# Reading a nanobody interface on a bacterial cytoplasmic protein, swap by swap

## The starting complex

Q: What is the target, and how does the starting design sit on it?

A: The target is a cytoplasmic protein from Bacteria, and the sequence shown may be only one domain of it. The binder is a nanobody, a single antibody domain that makes contact mainly through three loops, CDR1 to CDR3. Residues in both chains are numbered sequentially along the sequences shown.

Target sequence: MINHFEEAHRFSRFNRKSLESDSTCGCFYCIEIYHPEKIDDWADEDENTAICPYCGIDSVIGESSGYPITKEFLKSMHEVWF

Starting binder sequence: QVQLQESGGGLVQAGGSLRLSCAASGRTFSIKYMGWFRQAPGTEREFVAAIRTARERTYYADSVKGRFTISIDKAKNTVYLQMNSLKPEDTAVYYCAARDRYARRPGDFYWGQGTQVTVSS

The predicted pose of the binder on its target:
């Protein structure tokens, strides 16, 4: 069985275009939830991967991932990855 | 491939200051993130401060904003954490962490061995 908390991290890379259409995103390191407009820095040379504005880690997923952007889901992702 | 060495920890009275250093060696050219995390006994390791190397953008946990300052000397591949107005609740082992551009998993960090900071009242 595929673990959704493991699979969801794939939406934390190269996600600028997806986030532009979202109204909610969250960081699975620091568990902050916010509007993607708060994102003011982007990783890598192509600047397509979101950097969390609170902790600086490239661990942001948006609602367009299809996964729930809730503190419970993000905390579960945190436990898997951190 | 990357080694991190912390220094500057010690015992200090509340209200005092310390400056931590973290020197990176090895394949340092790809490091994009350096930061500090801390862990007190019986707690989970928590984020303190970080700097992303490209634009030197800084990030701080709410509990340390206005008291701690992170900076980087890119020529020496060394980050510093200036800790002012220290409180007993800042007592912890402070770990330096780094993440390079080739990290494949969210939790892939290089870690130092840690340096003890003890703040007495």
């Amino acid at each position: 069985m595929i673990n959704h908390f493991e699979e969801a991290h794939r939406f934390s890379r190269f996600n600028r275009k997806s986030l532009e259409s979202d109204s909610t995103c969250g960081c699975f390191y620091c568990i902050e939830i916010y509007h993607p407009e708060k994102i003011d820095d982007w990783a890598d040379e192509d600047e397509n991967t979101a950097i969390c504005p609170y902790c600086g880690i490239d661990s942001v997923i948006g609602e367009s991932s299809g996964y729930p952007i809730t503190k419970e889901f993000l905390k579960s992702m945190h436990e898997v990855w951190f | 491939q990357v080694q991190l060495q912390e220094s500057g920890g010690g015992l200090v009275q509340a209200g005092g200051s310390l400056r931590l250093s973290c020197a990176a060696s090895g394949r340092t050219f790809s490091i994009k993130y350096m930061g500090w995390f801390r862990q007190a006994p019986g707690t989970e390791r928590e984020f303190v401060a970080a700097i992303r190397t490209a634009r030197e953008r800084t990030y701080y946990a709410d509990s340390v904003k206005g008291r701690f300052t992170i900076s980087i000397d890119k020529a020496k591949n060394t980050v510093y954490l200036q800790m002012n107005s220290l409180k007993p609740e800042d007592t912890a082992v402070y770990y330096c962490a780094a993440r390079d551009r080739y990290a494949r998993r969210p939790g892939d960090f290089y870690w130092g061995q840690g340096t003890q900071v003890t703040v007495s009242s």

Every structure and every ranking here is computed; no laboratory measurement of binding supports any of them.

The modelled site on the target combines an acidic stretch (D40, D41, D44, E45, E47, with D58 nearby), a loop running from I51 to I57, and a greasy patch formed by F28, W81 and F82 beside H9. The binder's CDR1 and CDR2 supply positive charge: K32 pairs with the target's D44 and D58, R55 with E47, and R57 with D40. Binder residues Y33, R52 and Y59 cover the I51 to I57 loop. From CDR3, R99 pairs with the target's D58, while R105, P106 and F109 reach the greasy patch. The framework adds F37 and F47 near the target's Y29, and places E44 close to the target's E79, a pair of like charges.

Each variant below is made from the incumbent, the best design so far.

## The central loop and D58

Q: In CDR2, R52 sits over the target's central loop. What does the swap R52Y do?

A: Predicted affinity falls, and the incumbent stays. R52 rests against the target's I51 and hydrogen-bonds to the backbone of G56, whereas Y52 has no steady contact. R55 picks up a salt bridge with the target's D41, but that does not make up the difference. A likely reason is that tyrosine lacks arginine's positive charge and its capacity for several hydrogen bonds.

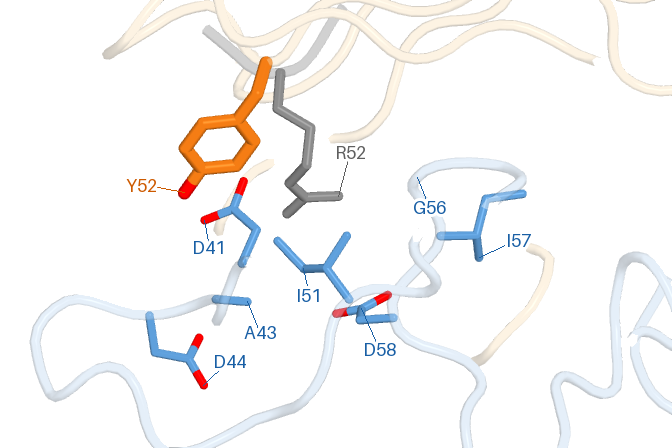
Close-up of R52Y, with the old side chain in gray, the new one in orange and target residues including I51, G56 and D58 in blue. The close-ups each come from a single predicted structure, whose polar contacts are dashed; the text goes by what most predictions agree on, which may be fewer bonds.

Q: R99, in CDR3, faces the target's D58. What happens in the variant R99Y?

A: This swap is predicted to be badly damaging, so it is not kept. R99 forms a salt bridge with the target's D58; Y99 leans on I57 instead. R55 and R57 both now pair with the target's D41, yet the ranking drops a long way. The plain inference is that a neutral side chain leaves the charge of D58 unanswered.

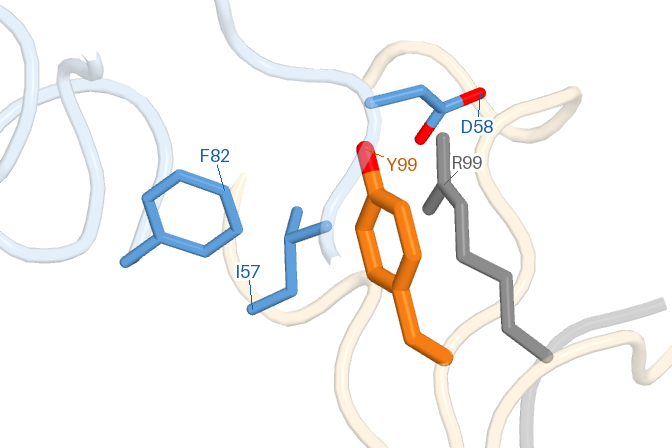
Close-up of R99Y, with the target's I57, D58 and F82 drawn.

## The acidic stretch and the greasy patch

Q: The next variant joins R55Y in CDR2 with P106M in CDR3. How does the pair fare?

A: Predicted binding is much weaker, and the incumbent is unchanged. R55 gives up its salt bridge with the target's E47, and Y55 only grazes D41. M106 still touches the target's H9, F28 and F82 and gains D58 and S59, but it loses W81, as does its neighbour R105. Losing a charge pair in an acidic area may contribute, but the two swaps cannot be separated here.

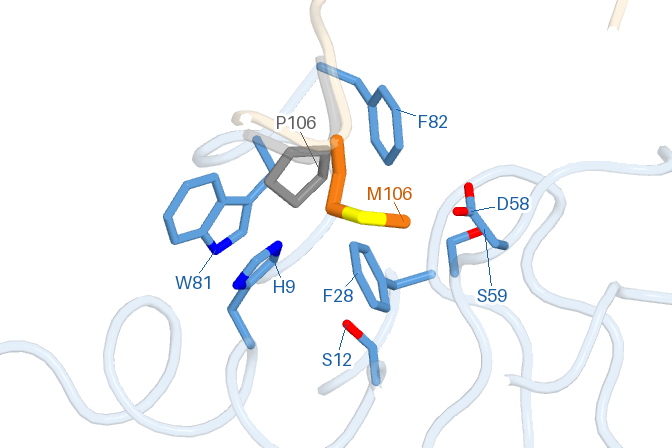
Close-up of P106M, with target residues including H9, F28, W81 and F82 drawn.

Q: R105 lies beside the target's W81 in CDR3. What does R105Y change?

A: The modelled interface improves, and Y105 becomes part of the incumbent. Both side chains rest against W81, so the contacts alone do not explain the gain. An aromatic ring may simply suit another aromatic ring better than a charged chain does.

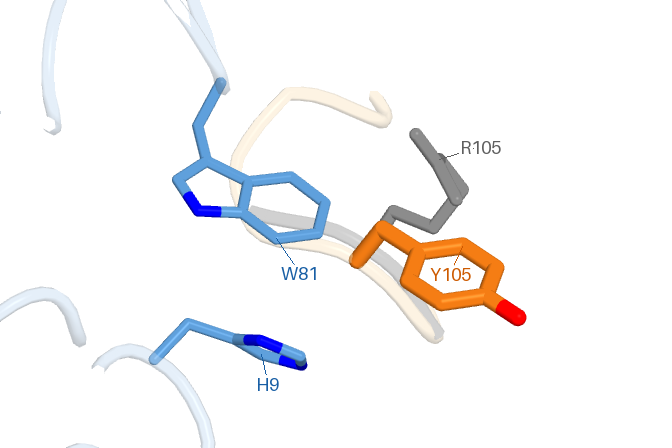
Close-up of R105Y, with the target's H9 and W81 drawn.

Q: M34V in CDR1 and R57N in CDR2 come together. Is the combination an advantage?

A: Yes, it is predicted to be advantageous, and both swaps are carried forward. Position 34 has no steady target contact before or after. R57 pairs with the target's D40, while N57 hydrogen-bonds to D41. Elsewhere R52 regains its hydrogen bond to the backbone of G56 but gives up a salt bridge with D41, and Y59 loses contacts with D41 and I51. With gains and losses this mixed, the contacts do not clearly explain the result, and neither swap can claim it.

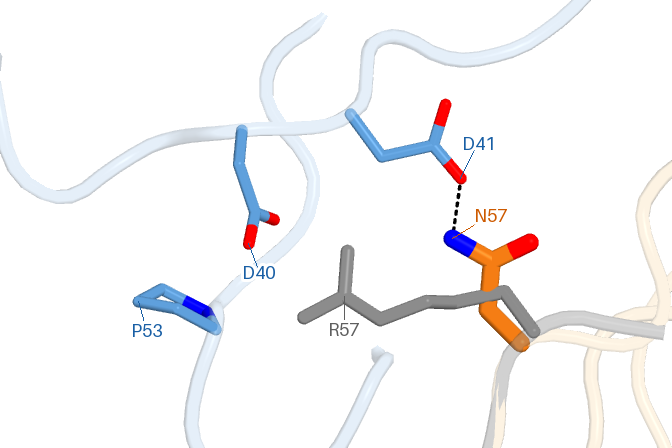
Close-up of R57N, with the target's D40, D41 and P53 drawn.

Q: R55 now pairs with the target's D41. What if it becomes lysine, as R55K?

A: The swap is predicted to be tolerated: the ranking is about level, so the incumbent keeps R55. K55 makes the same salt bridge with D41. Both side chains are long and positively charged, which probably explains why so little changes.

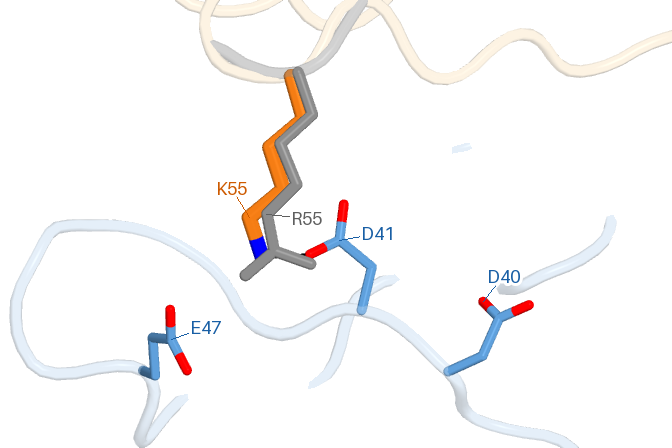
Close-up of R55K, with the target's D40, D41 and E47 drawn.

Q: And if the same position turns greasy, with R55L in CDR2 joined by P106L in CDR3?

A: Predicted affinity falls sharply, and neither swap is kept. L55 has no steady contact in place of the salt bridge with the target's D41. P106 had touched H9, F28, W81 and F82, but L106 only brushes W81, and Y105 loses W81 as well. Leucine cannot answer an acidic residue, though the collapse at the greasy patch may matter as much or more.

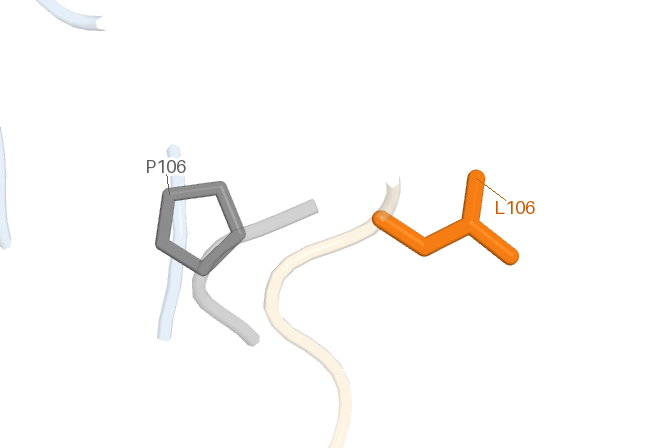
Close-up of P106L, with the old binder laid onto the new pose and no target residue close enough to be drawn.

## Between the central loop and the acidic stretch

Q: Y33 in CDR1 touches the target's central loop. What comes of Y33Q/R104V/Y105W, which also alters two CDR3 positions?

A: The modelled interface deteriorates badly, and the incumbent stands. Y33 hydrogen-bonds to the backbone of the target's C55 and rests on G56 and I57; Q33 keeps only a hydrogen bond, now to the backbone of G56. Position 104 grazes R13 either way, and W105 touches H9 as well as W81. Glutamine's lack of an aromatic surface is one plausible cost, but three swaps together leave the blame unassigned.

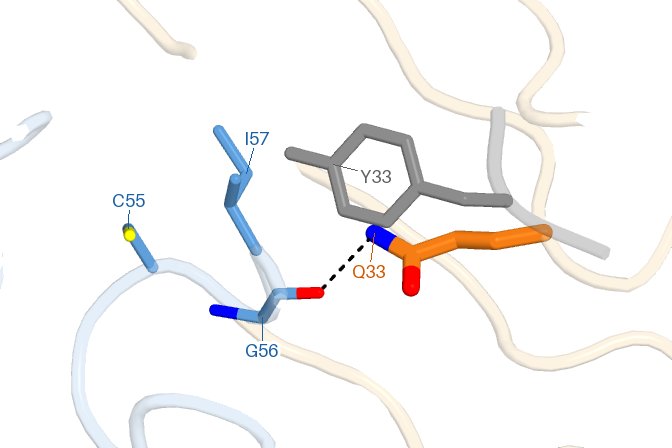
Close-up of Y33Q, with the target's C55, G56 and I57 drawn.

Q: What if the charge at position 55 is reversed, as R55E?

A: Predicted binding is weaker, so R55 remains. The salt bridge with the target's D41 gives way to two negative charges close together. Y59 gains a hydrogen bond to D41, while R52 loses the one to the backbone of G56. Repulsion between like charges is the likely reason.

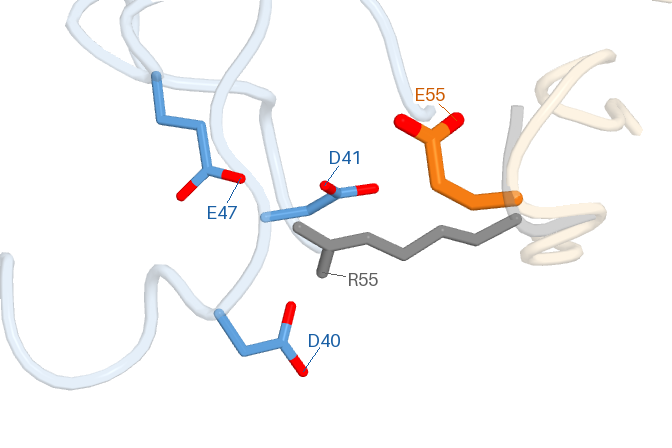
Close-up of R55E, with the target's D40, D41 and E47 drawn.

Q: Next come F29D and K32R in CDR1 with A54R in CDR2. What does this trio do?

A: It is predicted to boost binding, and all three swaps join the incumbent. Position 29 has no steady contact before or after. K32 pairs with the target's D44 and D58, while R32 pairs with E45. A54 touches nothing steadily, but R54 lies against D44 and E45 and forms a salt bridge with E47. Added positive charge beside acidic residues is a sensible explanation, though no variant isolates it.

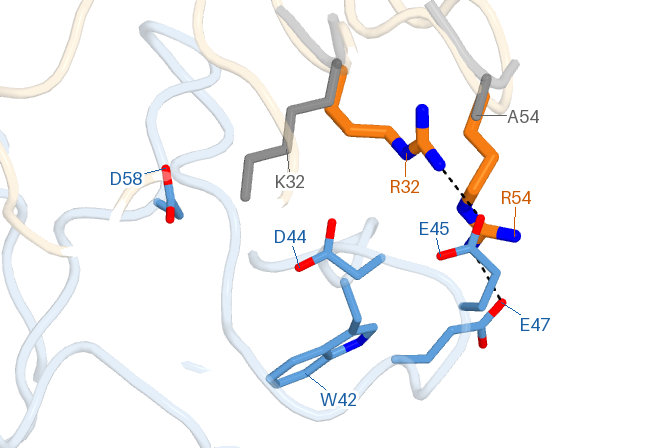
Close-up of K32R and A54R, with target residues including D44, E45, E47 and D58 drawn.

## The greasy patch and the Y59 contact

Q: P106 in CDR3 touches the target's H9, F28, W81 and F82. What does P106T do on its own?

A: It is predicted to diminish binding severely, and P106 stays. T106 merely skims W81, Y105 loses W81 too, and R54 loses its salt bridge with E47. New contacts from Y59, R99 and R104 do not compensate. Threonine's polar hydroxyl probably fits a greasy patch less well than proline does.

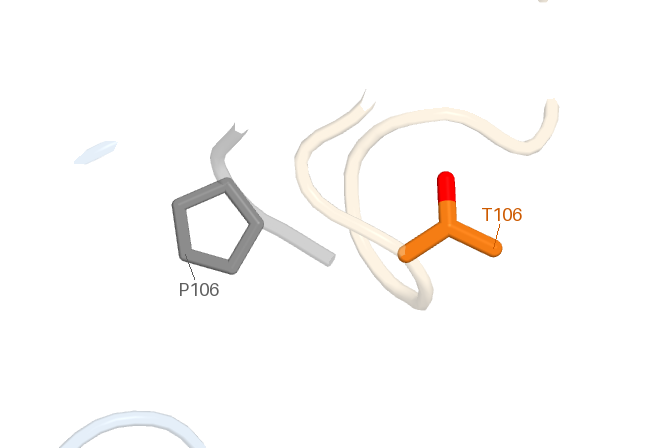
Close-up of P106T, with the old binder laid onto the new pose and no target residue close enough to be drawn.

Q: What follows from R55Y/Y59D/F109Y, two swaps in CDR2 and one in CDR3?

A: Predicted affinity drops steeply, and none of the three is adopted. Y55 loses R55's contacts with the target's D40 and D41. Y59 covers P53, Y54, C55 and G56; D59 keeps only Y54 and pairs with K38. Y109 still touches I57 and adds a hydrogen bond to the backbone of C55, but loses F82. The binder also settles in a different pose, so no single swap explains the fall.

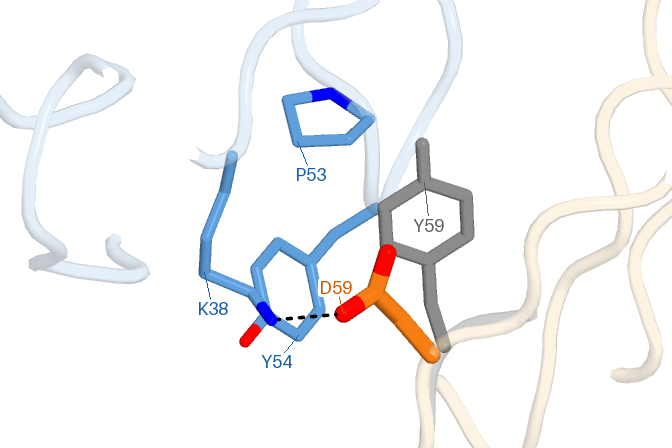
Close-up of Y59D, with the old binder laid onto the new pose and the target's K38, P53 and Y54 drawn.

Q: Y59P in CDR2 is paired with Y105R in CDR3, which restores the starting residue there. What is the result?

A: Predicted binding is far weaker, and the incumbent holds. P59 touches only C55 of the four target residues that Y59 covers. R105 still rests on W81. R52 and R55 find new acidic partners, but R54 loses E47. The smaller surface of proline at 59 is a reasonable suspect, although the swap at 105 may add to the loss.

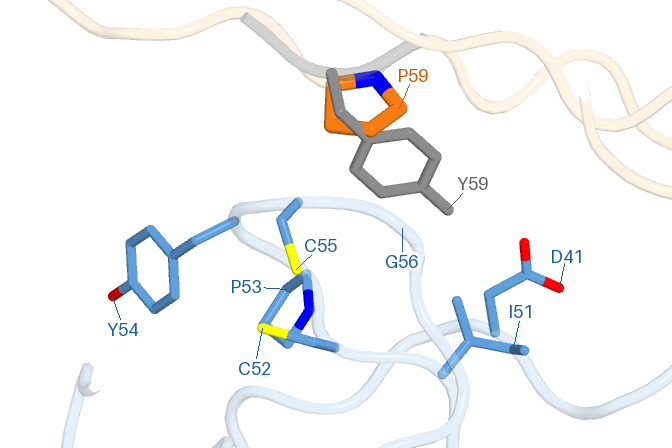
Close-up of Y59P, with target residues including P53, Y54, C55 and G56 drawn.

## The acidic edge revisited

Q: What does R32E/E56G/R104E do, with swaps in CDR1, CDR2 and CDR3?

A: Its predicted effect is damaging, though less so than the variant just before it, and the incumbent is kept. R32 loses its salt bridge with the target's E45, and E32 has no steady contact. R101 also loses E45, and R54 loses D44 and E47. Position 56 touches nothing steadily in either form, and 104 still grazes R13. Negative charge facing an acidic edge is the likely problem, but the swaps are not separated.

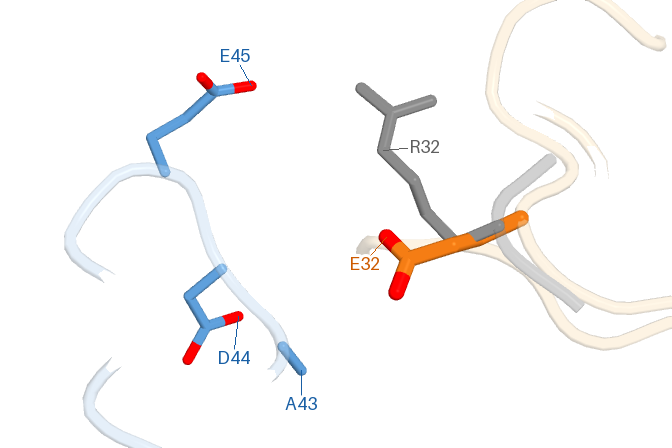
Close-up of R32E, with the target's A43, D44 and E45 drawn.

## The central loop and the CDR3 tip

Q: Y33L in CDR1 comes with R52K and Y59V in CDR2. Can the central loop accept all three?

A: The prediction says no: binding is much weaker, and nothing is carried forward. The model cannot place this variant reliably, so its new contacts cannot be read. All three swaps alter residues that touch the I51 to I57 loop, and two of them remove an aromatic ring, which may be part of the cause.

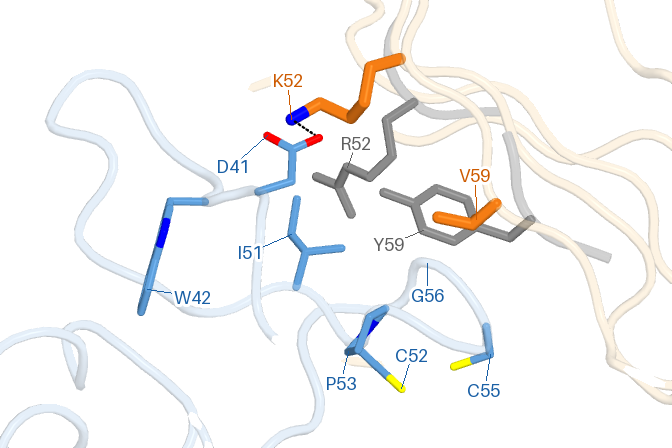
Close-up of Y59V and R52K, with target residues including I51, P53, C55 and G56 drawn.

Q: What becomes of A50V/Y105H/G107D, one swap in CDR2 and two in CDR3?

A: The modelled interface worsens greatly, and the incumbent survives. V50 gains contact with the target's Y54, but H105 exchanges W81 for F82, and D107 loses G107's light touch on W81 and F82. The pose shifts as well. A charged aspartate suits a greasy patch poorly, yet its share of the loss is unknown.

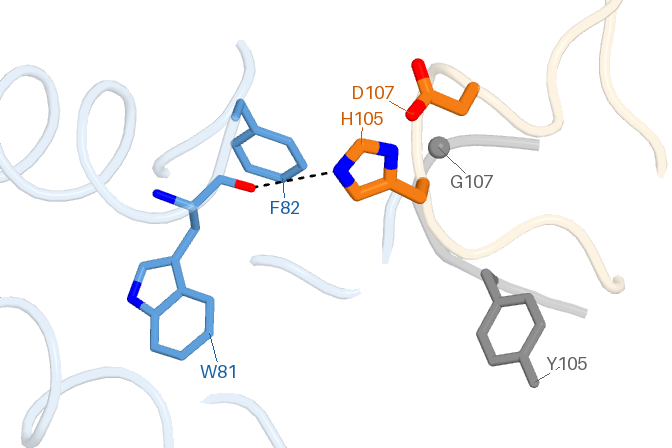
Close-up of Y105H and G107D, with the old binder laid onto the new pose and the target's W81 and F82 drawn.

Q: Finally, what does Y59G do alone?

A: It is predicted to be severely damaging, and Y59 stays. G59 has no steady contact where Y59 covers P53, Y54, C55 and G56, and R54 loses D44 and E47. Glycine has no side chain with which to cover the loop, which is probably the main cost.

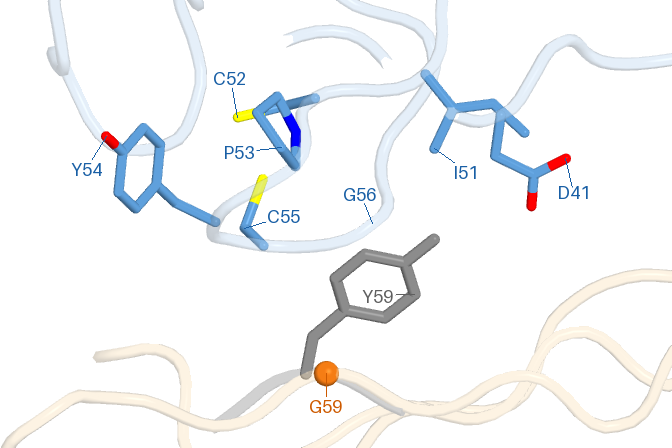
Close-up of Y59G, with target residues including P53, Y54, C55 and G56 drawn.

## The final design

Q: Which design ends up on top?

A: The last incumbent does, carrying F29D, K32R, M34V, A54R, R57N and R105Y. Its predicted binding is far stronger than that of the starting design.

Final binder sequence: QVQLQESGGGLVQAGGSLRLSCAASGRTDSIRYVGWFRQAPGTEREFVAAIRTRRENTYYADSVKGRFTISIDKAKNTVYLQMNSLKPEDTAVYYCAARDRYARYPGDFYWGQGTQVTVSS

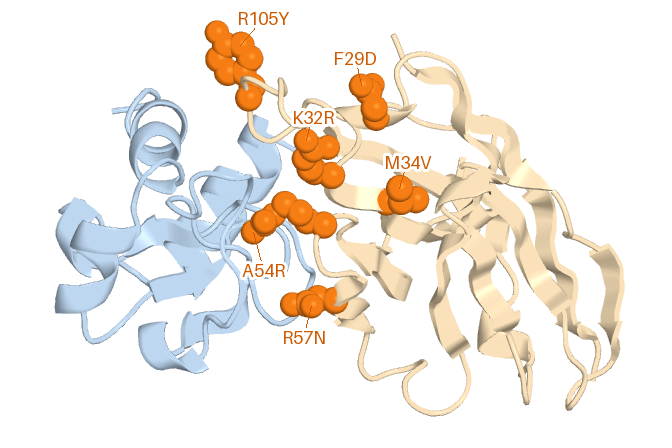
The whole final complex, with the target in pale blue, the binder in pale orange and the side chains that differ from the start as orange spheres.

## What this target wants from a binder

Q: Which positions carry the interface, and what does each need?

A: The predictions favor positive charge toward the acidic stretch. Position 55 is the clearest case: arginine and lysine rank about level, while glutamate alone is worse. Arginines at 32 and 54 fit the same pattern, but they arrive together with another swap, so their separate worth is unknown. N57 shows that not every position there must be charged, though it was tried only alongside M34V. R99 should stay positive opposite the target's D58, since tyrosine alone costs a great deal.

Over the central loop, the predictions favor a broad aromatic side chain at 59, where glycine alone is very costly and aspartate, proline and valine all appear in poor combinations. R52 is preferred to tyrosine. Y33 also looks worth keeping, but it was changed only in company.

At the greasy patch, proline at 106 is strongly favored over threonine; methionine and leucine fare badly too, though only in combinations. Tyrosine at 105 is preferred to arginine beside W81, while tryptophan and histidine there remain unresolved.

Q: And what is best avoided?

A: The predictions advise against negative charge facing the acidic stretch, small side chains in place of Y59, and polar threonine at 106. They also suggest caution with several swaps at once: when such a variant fails, it rarely shows which change is responsible.